Interviewer: The surface in question is a mostly helical patch on a Bacillota acyl carrier protein, with hydrophobic side chains bordered by acidic ones. A 77-residue minibinder covers it.

Target: MEFDKIKSIISEVLSIDADGITEETTFVDDLGADSLDIFQIIMAIEEEFEIEIPTEEAEKITTVGDAVEQIKKAL

Starting binder: SRRALQREVVSILQRLRDTLRRGGSPEEALAILAELARIPGLAPIVEPFARRFAGGRLNEANFDDALKKVLRWARNQ

Backbone model:
Amino acid sequence: MEFDKIKSIISEVLSIDADGITEETTFVDDLGADSLDIFQIIMAIEEEFEIEIPTEEAEKITTVGDAVEQIKKAL
Amino acid sequence: SRRALQREVVSILQRLRDTLRRGGSPEEALAILAELARIPGLAPIVEPFARRFAGGRLNEANFDDALKKVLRWARNQ
Repeated sequence: MEFDKIKSIISEVLSIDADGITEETTFVDDLGADSLDIFQIIMAIEEEFEIEIPTEEAEKITTVGDAVEQIKKAL
Repeated sequence: SRRALQREVVSILQRLRDTLRRGGSPEEALAILAELARIPGLAPIVEPFARRFAGGRLNEANFDDALKKVLRWARNQ
């Protein structure tokens, strides 16, 4: 499932436990991610799912659910 | 390749972030910025940031703004 893979990516990039992550979880406020962390997460998502997220859309990603939506749009 | 370029940029930025977080010298940070500026196309983006850093005006907010600009460039390659 896309969500389980995304949680694994987040856990690896941020070195955190992903168990409490929901689609409403924010990267910055809830997980403490900075712009470099978010870029790494997006890059890992693009590689994992073999997709390309447009720059304008990538910059709007705020929540984990936003990332899930981008994957669904690109698949 | 685009992914290889992105990985190189991320690697350099990670070292810069680590250097700044441990309180590294301005000389160390500027040397890392010079590495980044050697990547074709990045010098115009990096130079304003390096100037701001050399002037002693770098903080986490300014650093994140500079990161966004470099990362946006990398995403569009």

How do they meet?

Designer: The binder's first and fourth helices lie over target Leu36 and Phe39, while its arginines reach the surrounding carboxylates. All structures and outcomes here are predictions, with no measured affinities behind them.

Interviewer: Binder Arg2 pairs with target Glu52, and binder Leu71 rests against target Ser35, Leu36 and Phe39. What does R2K/L71K do?

Designer: Computed binding goes down sharply. Lys2 keeps the salt bridge, while Lys71 hydrogen-bonds to the Ser35 backbone but leaves Leu36. Placing a charge on a hydrophobic patch is the likelier problem.

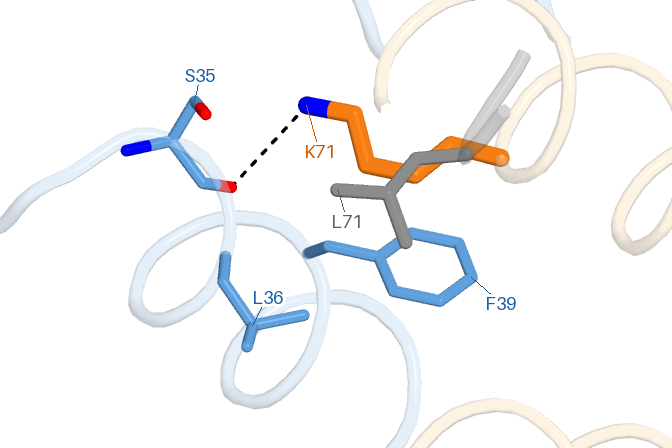
L71K, with the old side chain gray, the new one orange, and target Ser35, Leu36 and Phe39 blue. The close-ups each come from a single predicted structure, whose polar contacts are dashed; only those that persist from model to model count as bonds in the text.

Interviewer: And R3E/L71P? Binder Arg3 only grazes target Glu46, Glu47 and Ile51.

Designer: This mutant is expected to be a much weaker binder. Neither new residue holds a contact, and the binder shifts. Proline probably distorts the fourth helix, and glutamate may repel the acidic surface.

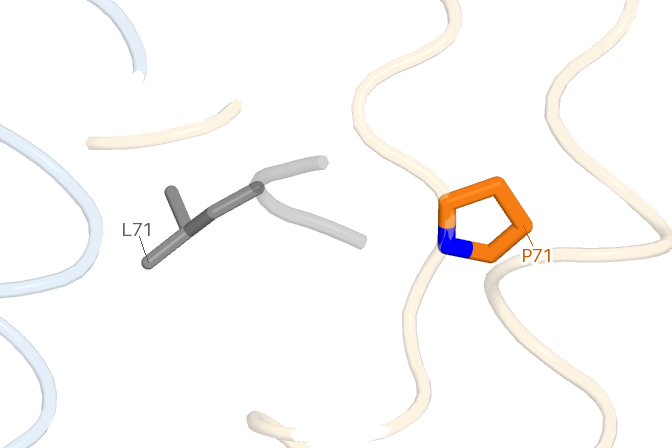
L71P, with the old binder laid onto the new pose and no target residue close enough to draw.

Interviewer: Binder Arg17 forms salt bridges with target Asp34 and Asp37 and leans on Leu36. What about R2K/R17W?

Designer: Predicted binding is reduced. Trp17 merely brushes Asp34, and Lys2 scarcely reaches target Glu52. Lost salt bridges at both positions could explain it.

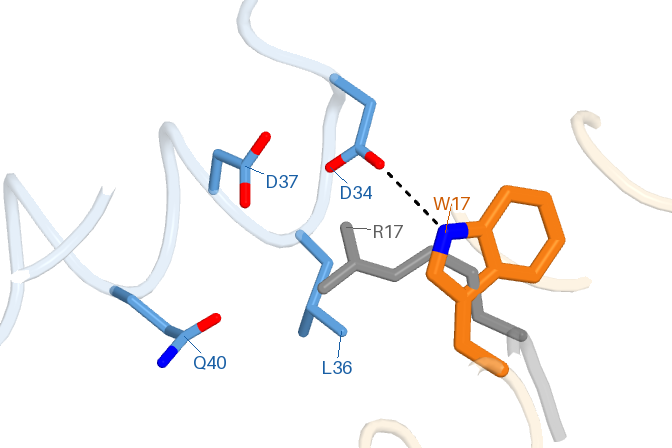
R17W beside target Asp34, Leu36, Asp37 and Gln40.

Interviewer: L58A/L67M changes a loop leucine with no lasting target contact and a fourth-helix leucine that skims target Ser35 and Leu36. How does it fare?

Designer: Predicted binding is improved, and this becomes the working design. Ala58 stays off the target, and Met67 lightly touches target Asp34, Ser35 and Leu36. These contacts don't explain the gain.

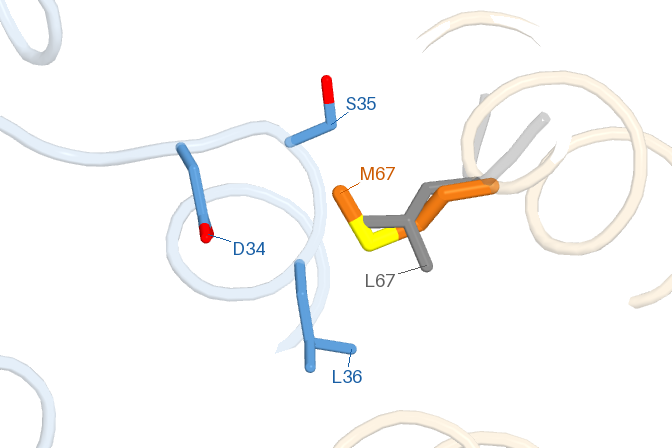
L67M beside target Asp34, Ser35 and Leu36.

Interviewer: Binder Gln14 touches target Leu36 and hydrogen-bonds to Gln40. What happens with Q14E/M67L, which also restores the leucine?

Designer: Predicted binding is essentially unchanged, so neither mutation is kept. Glu14 retains the hydrogen bond but leaves Leu36, which Leu67 now contacts. The effects may be small or may cancel.

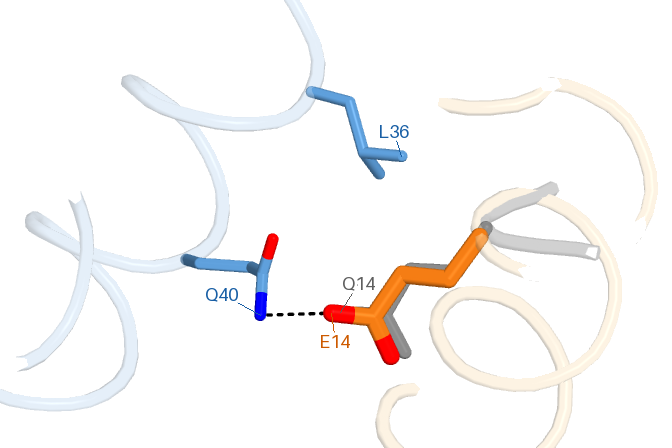
Q14E beside target Leu36 and Gln40.

Interviewer: R17A/A74Q replaces the aspartate-pairing arginine and an alanine just within reach of target Phe39. The result?

Designer: It is far less likely to bind, by the model. No reliable arrangement emerges, so contacts can't be read, though losing Arg17's salt bridges is a plausible cause.

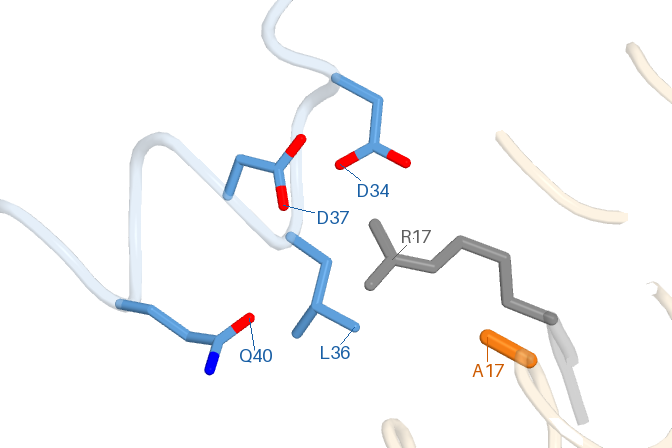
R17A with target Asp34, Leu36, Asp37 and Gln40.

Interviewer: Binder Arg7 pairs with target Glu47. What about R7I/L71Y, which also changes the leucine over the hydrophobic patch?

Designer: The pair is predicted to be very damaging. Ile7 loses the salt bridge, Tyr71 keeps only target Phe39, and binder Arg75 lifts off target Phe39 and Ala58. The ring may crowd its neighbour.

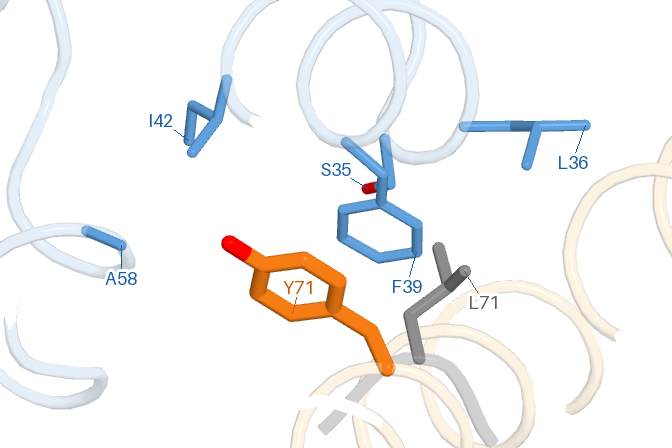
L71Y among target Ser35, Leu36, Phe39, Ile42 and Ala58.

Interviewer: In the binder's fourth helix, Asn62 has no stable target contact and Met67 only faint ones. What does N62S/M67F do?

Designer: Computed binding stays about level, and the working design stands. Ser62 remains free, while Phe67 settles against target Leu36. This peripheral position seems to accept several hydrophobic shapes.

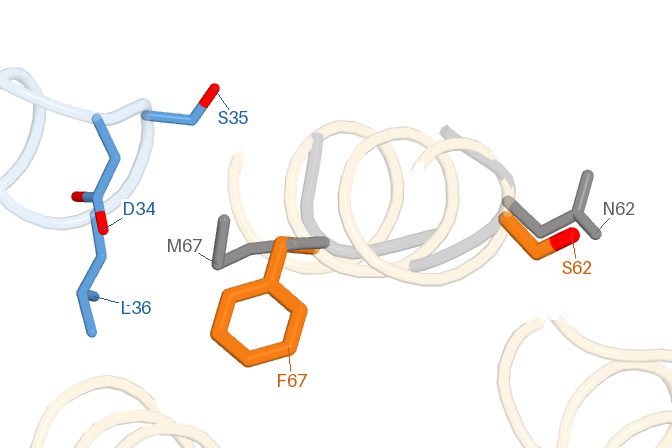
N62S/M67F with target Asp34, Ser35 and Leu36.

Interviewer: And R7M/K68L, changing the partner of target Glu47 and a lysine lying against target Ser35?

Designer: That is expected to be a weaker binder. Leu68 still meets Ser35, but Met7 holds no contact. The missing salt bridge and lower positive charge probably matter against so acidic a target.

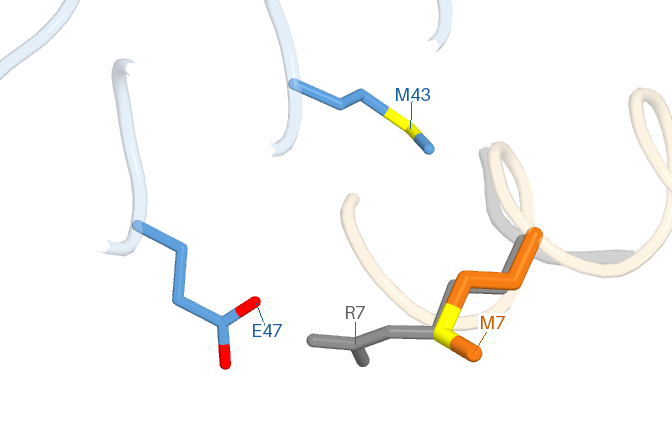
R7M near target Met43 and Glu47.

Interviewer: Binder Gln6 and Leu71 both touch target Phe39. How does Q6W/L71F fare?

Designer: Predicted binding is greatly reduced. Trp6 adds target Met43, and Phe71 trades target Ser35 and Leu36 for Ala58. Binder Val10 and Arg75 lose Phe39, suggesting that the added bulk disturbs the fit.

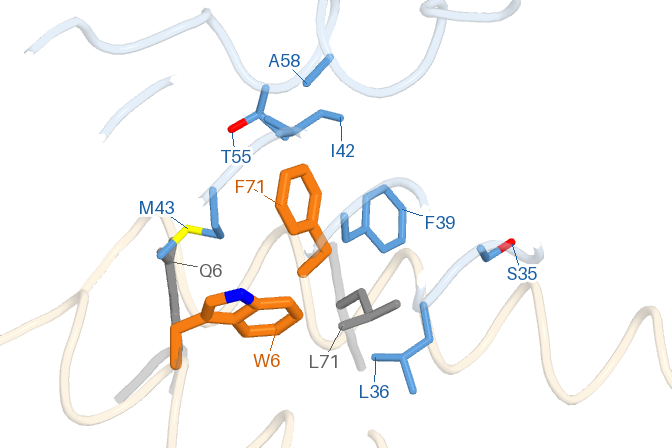
Q6W/L71F around target Leu36, Phe39, Met43 and Ala58.

Interviewer: R7D/S11P alters the Glu47 partner again, plus a first-helix serine without a steady target contact. What follows?

Designer: Computed binding drops steeply. Asp7 only grazes target Met43, and Pro11 stays off the target. Aspartate probably repels Glu47, while proline may break the helix.

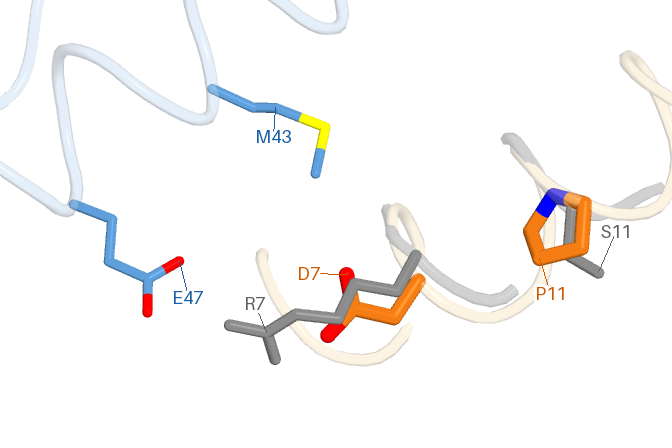
R7D/S11P near target Met43 and Glu47.

Interviewer: Binder Asn76 hydrogen-bonds to target Thr55, and binder Gln6 sits on target Phe39. What about Q6V/N76K?

Designer: By the model, it is less likely to bind. Val6 still touches Phe39, whereas Lys76 loses Thr55, which points tentatively to the missing hydrogen bond.

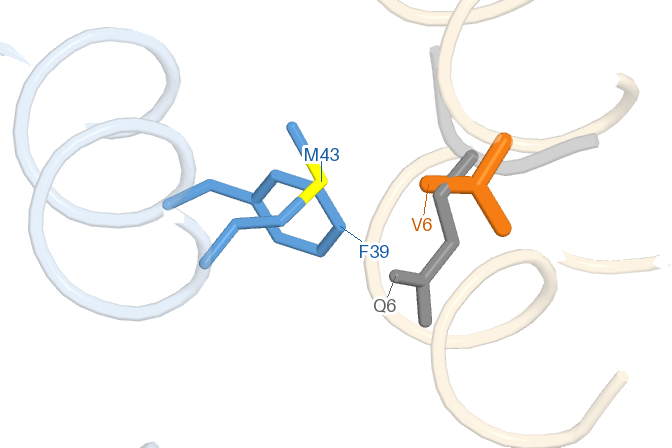
Q6V beside target Phe39 and Met43.

Interviewer: And Q6I/R17H, at that same glutamine and the arginine spanning target Asp34 and Asp37?

Designer: It is predicted to be severely damaging. Ile6 contacts target Phe39 and Met43, but His17 hardly reaches Asp34, and binder Val10 and Leu13 lose target Leu36. Histidine, shorter and mostly neutral, probably cannot replace arginine.

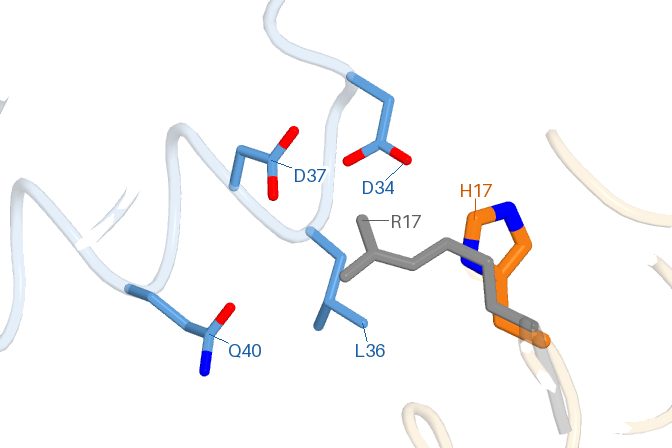
R17H beside target Asp34, Leu36, Asp37 and Gln40.

Interviewer: F53V/F63L changes phenylalanines in the binder's third and fourth helices, neither in steady contact with the target. What happens?

Designer: This is expected to be a much stronger binder, and it becomes the working design. Neither new residue engages the target. Binder Asp64 gains a hydrogen bond to the target's Ser35 backbone but nears like-charged Asp34, while binder Lys68 and Leu71 loosen from Ser35. The contacts don't account for the gain, though internal repacking might.

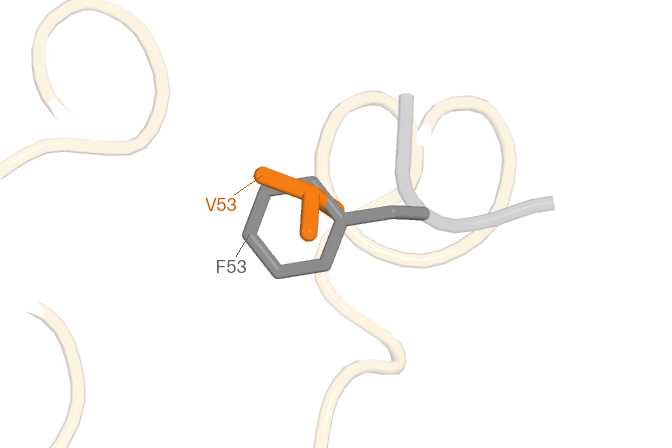
F53V, with no target residue close enough to draw.

Interviewer: Binder Arg17 still bridges both aspartates, and Leu71 now covers target Leu36 and Phe39. What does R17Y/L71W do?

Designer: Computed binding falls a long way. Tyr17 hydrogen-bonds to target Asp34 but forms no salt bridges, and Trp71 swaps Leu36 for target Ile42. Lost charge and excess bulk may both contribute.

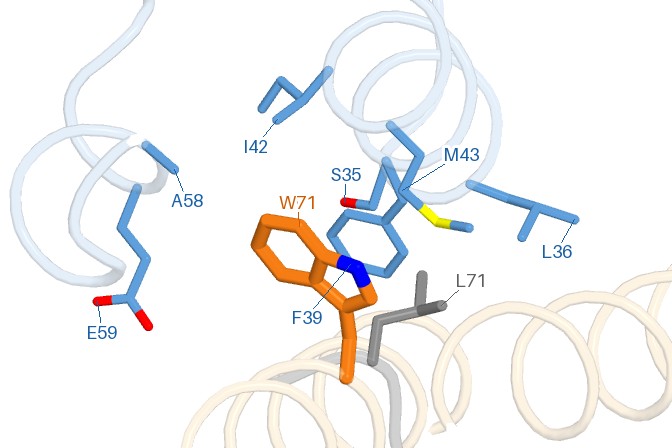
L71W among target residues including Leu36, Phe39 and Ile42.

Interviewer: Binder Lys68 skims target Ser35, and binder Arg72 pairs with target Glu59. And K68R/R72K?

Designer: The swap is predicted to be tolerated, with no clear gain, and isn't kept. Arg68 still skims Ser35 and Lys72 preserves the salt bridge, so either positive side chain seems adequate.

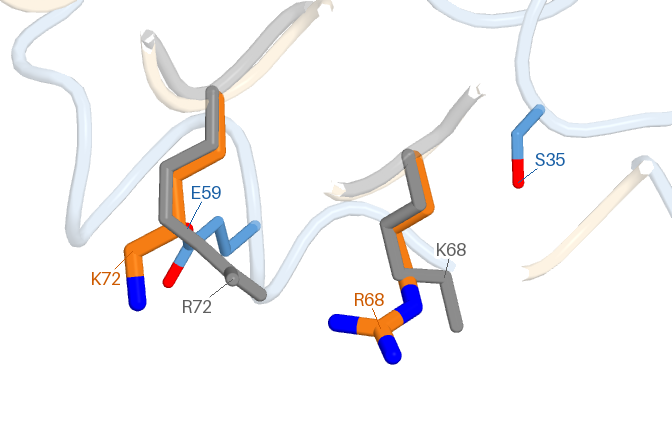
K68R/R72K with target Ser35 and Glu59.

Interviewer: Which design comes out best overall?

Designer: The one carrying L58A/L67M and F53V/F63L, whose predicted binding is much improved over the start.

Its sequence: SRRALQREVVSILQRLRDTLRRGGSPEEALAILAELARIPGLAPIVEPFARRVAGGRANEANLDDAMKKVLRWARNQ

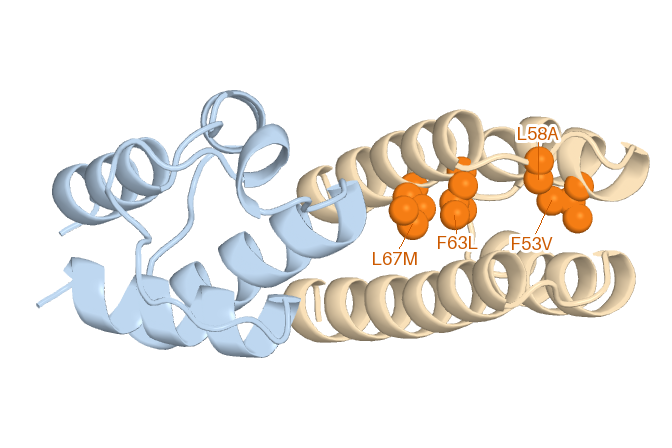
The final complex, with the target pale blue, the binder pale orange, and the F53V/L58A/F63L/L67M side chains as orange spheres.

Interviewer: What does this target want from a binder?

Designer: The predictions favor modestly sized aliphatic side chains over target Leu36 and Phe39, supplied by binder Val10, Leu13 and Leu71. Around them, they favor binder Arg17 against target Asp34 and Asp37, Arg7 against target Glu47, a positive residue at 72 against target Glu59, and Asn76 against target Thr55. Binder position 67 accepts several hydrophobic residues, and the smaller Val53 and Leu63 are favored together away from the interface.

The predictions argue against charge or rings at binder position 71, proline in the contacting helices, and replacing Arg7 or Arg17. Because the mutations come in pairs, each single-position preference remains an inference, firmest where different mutants agree.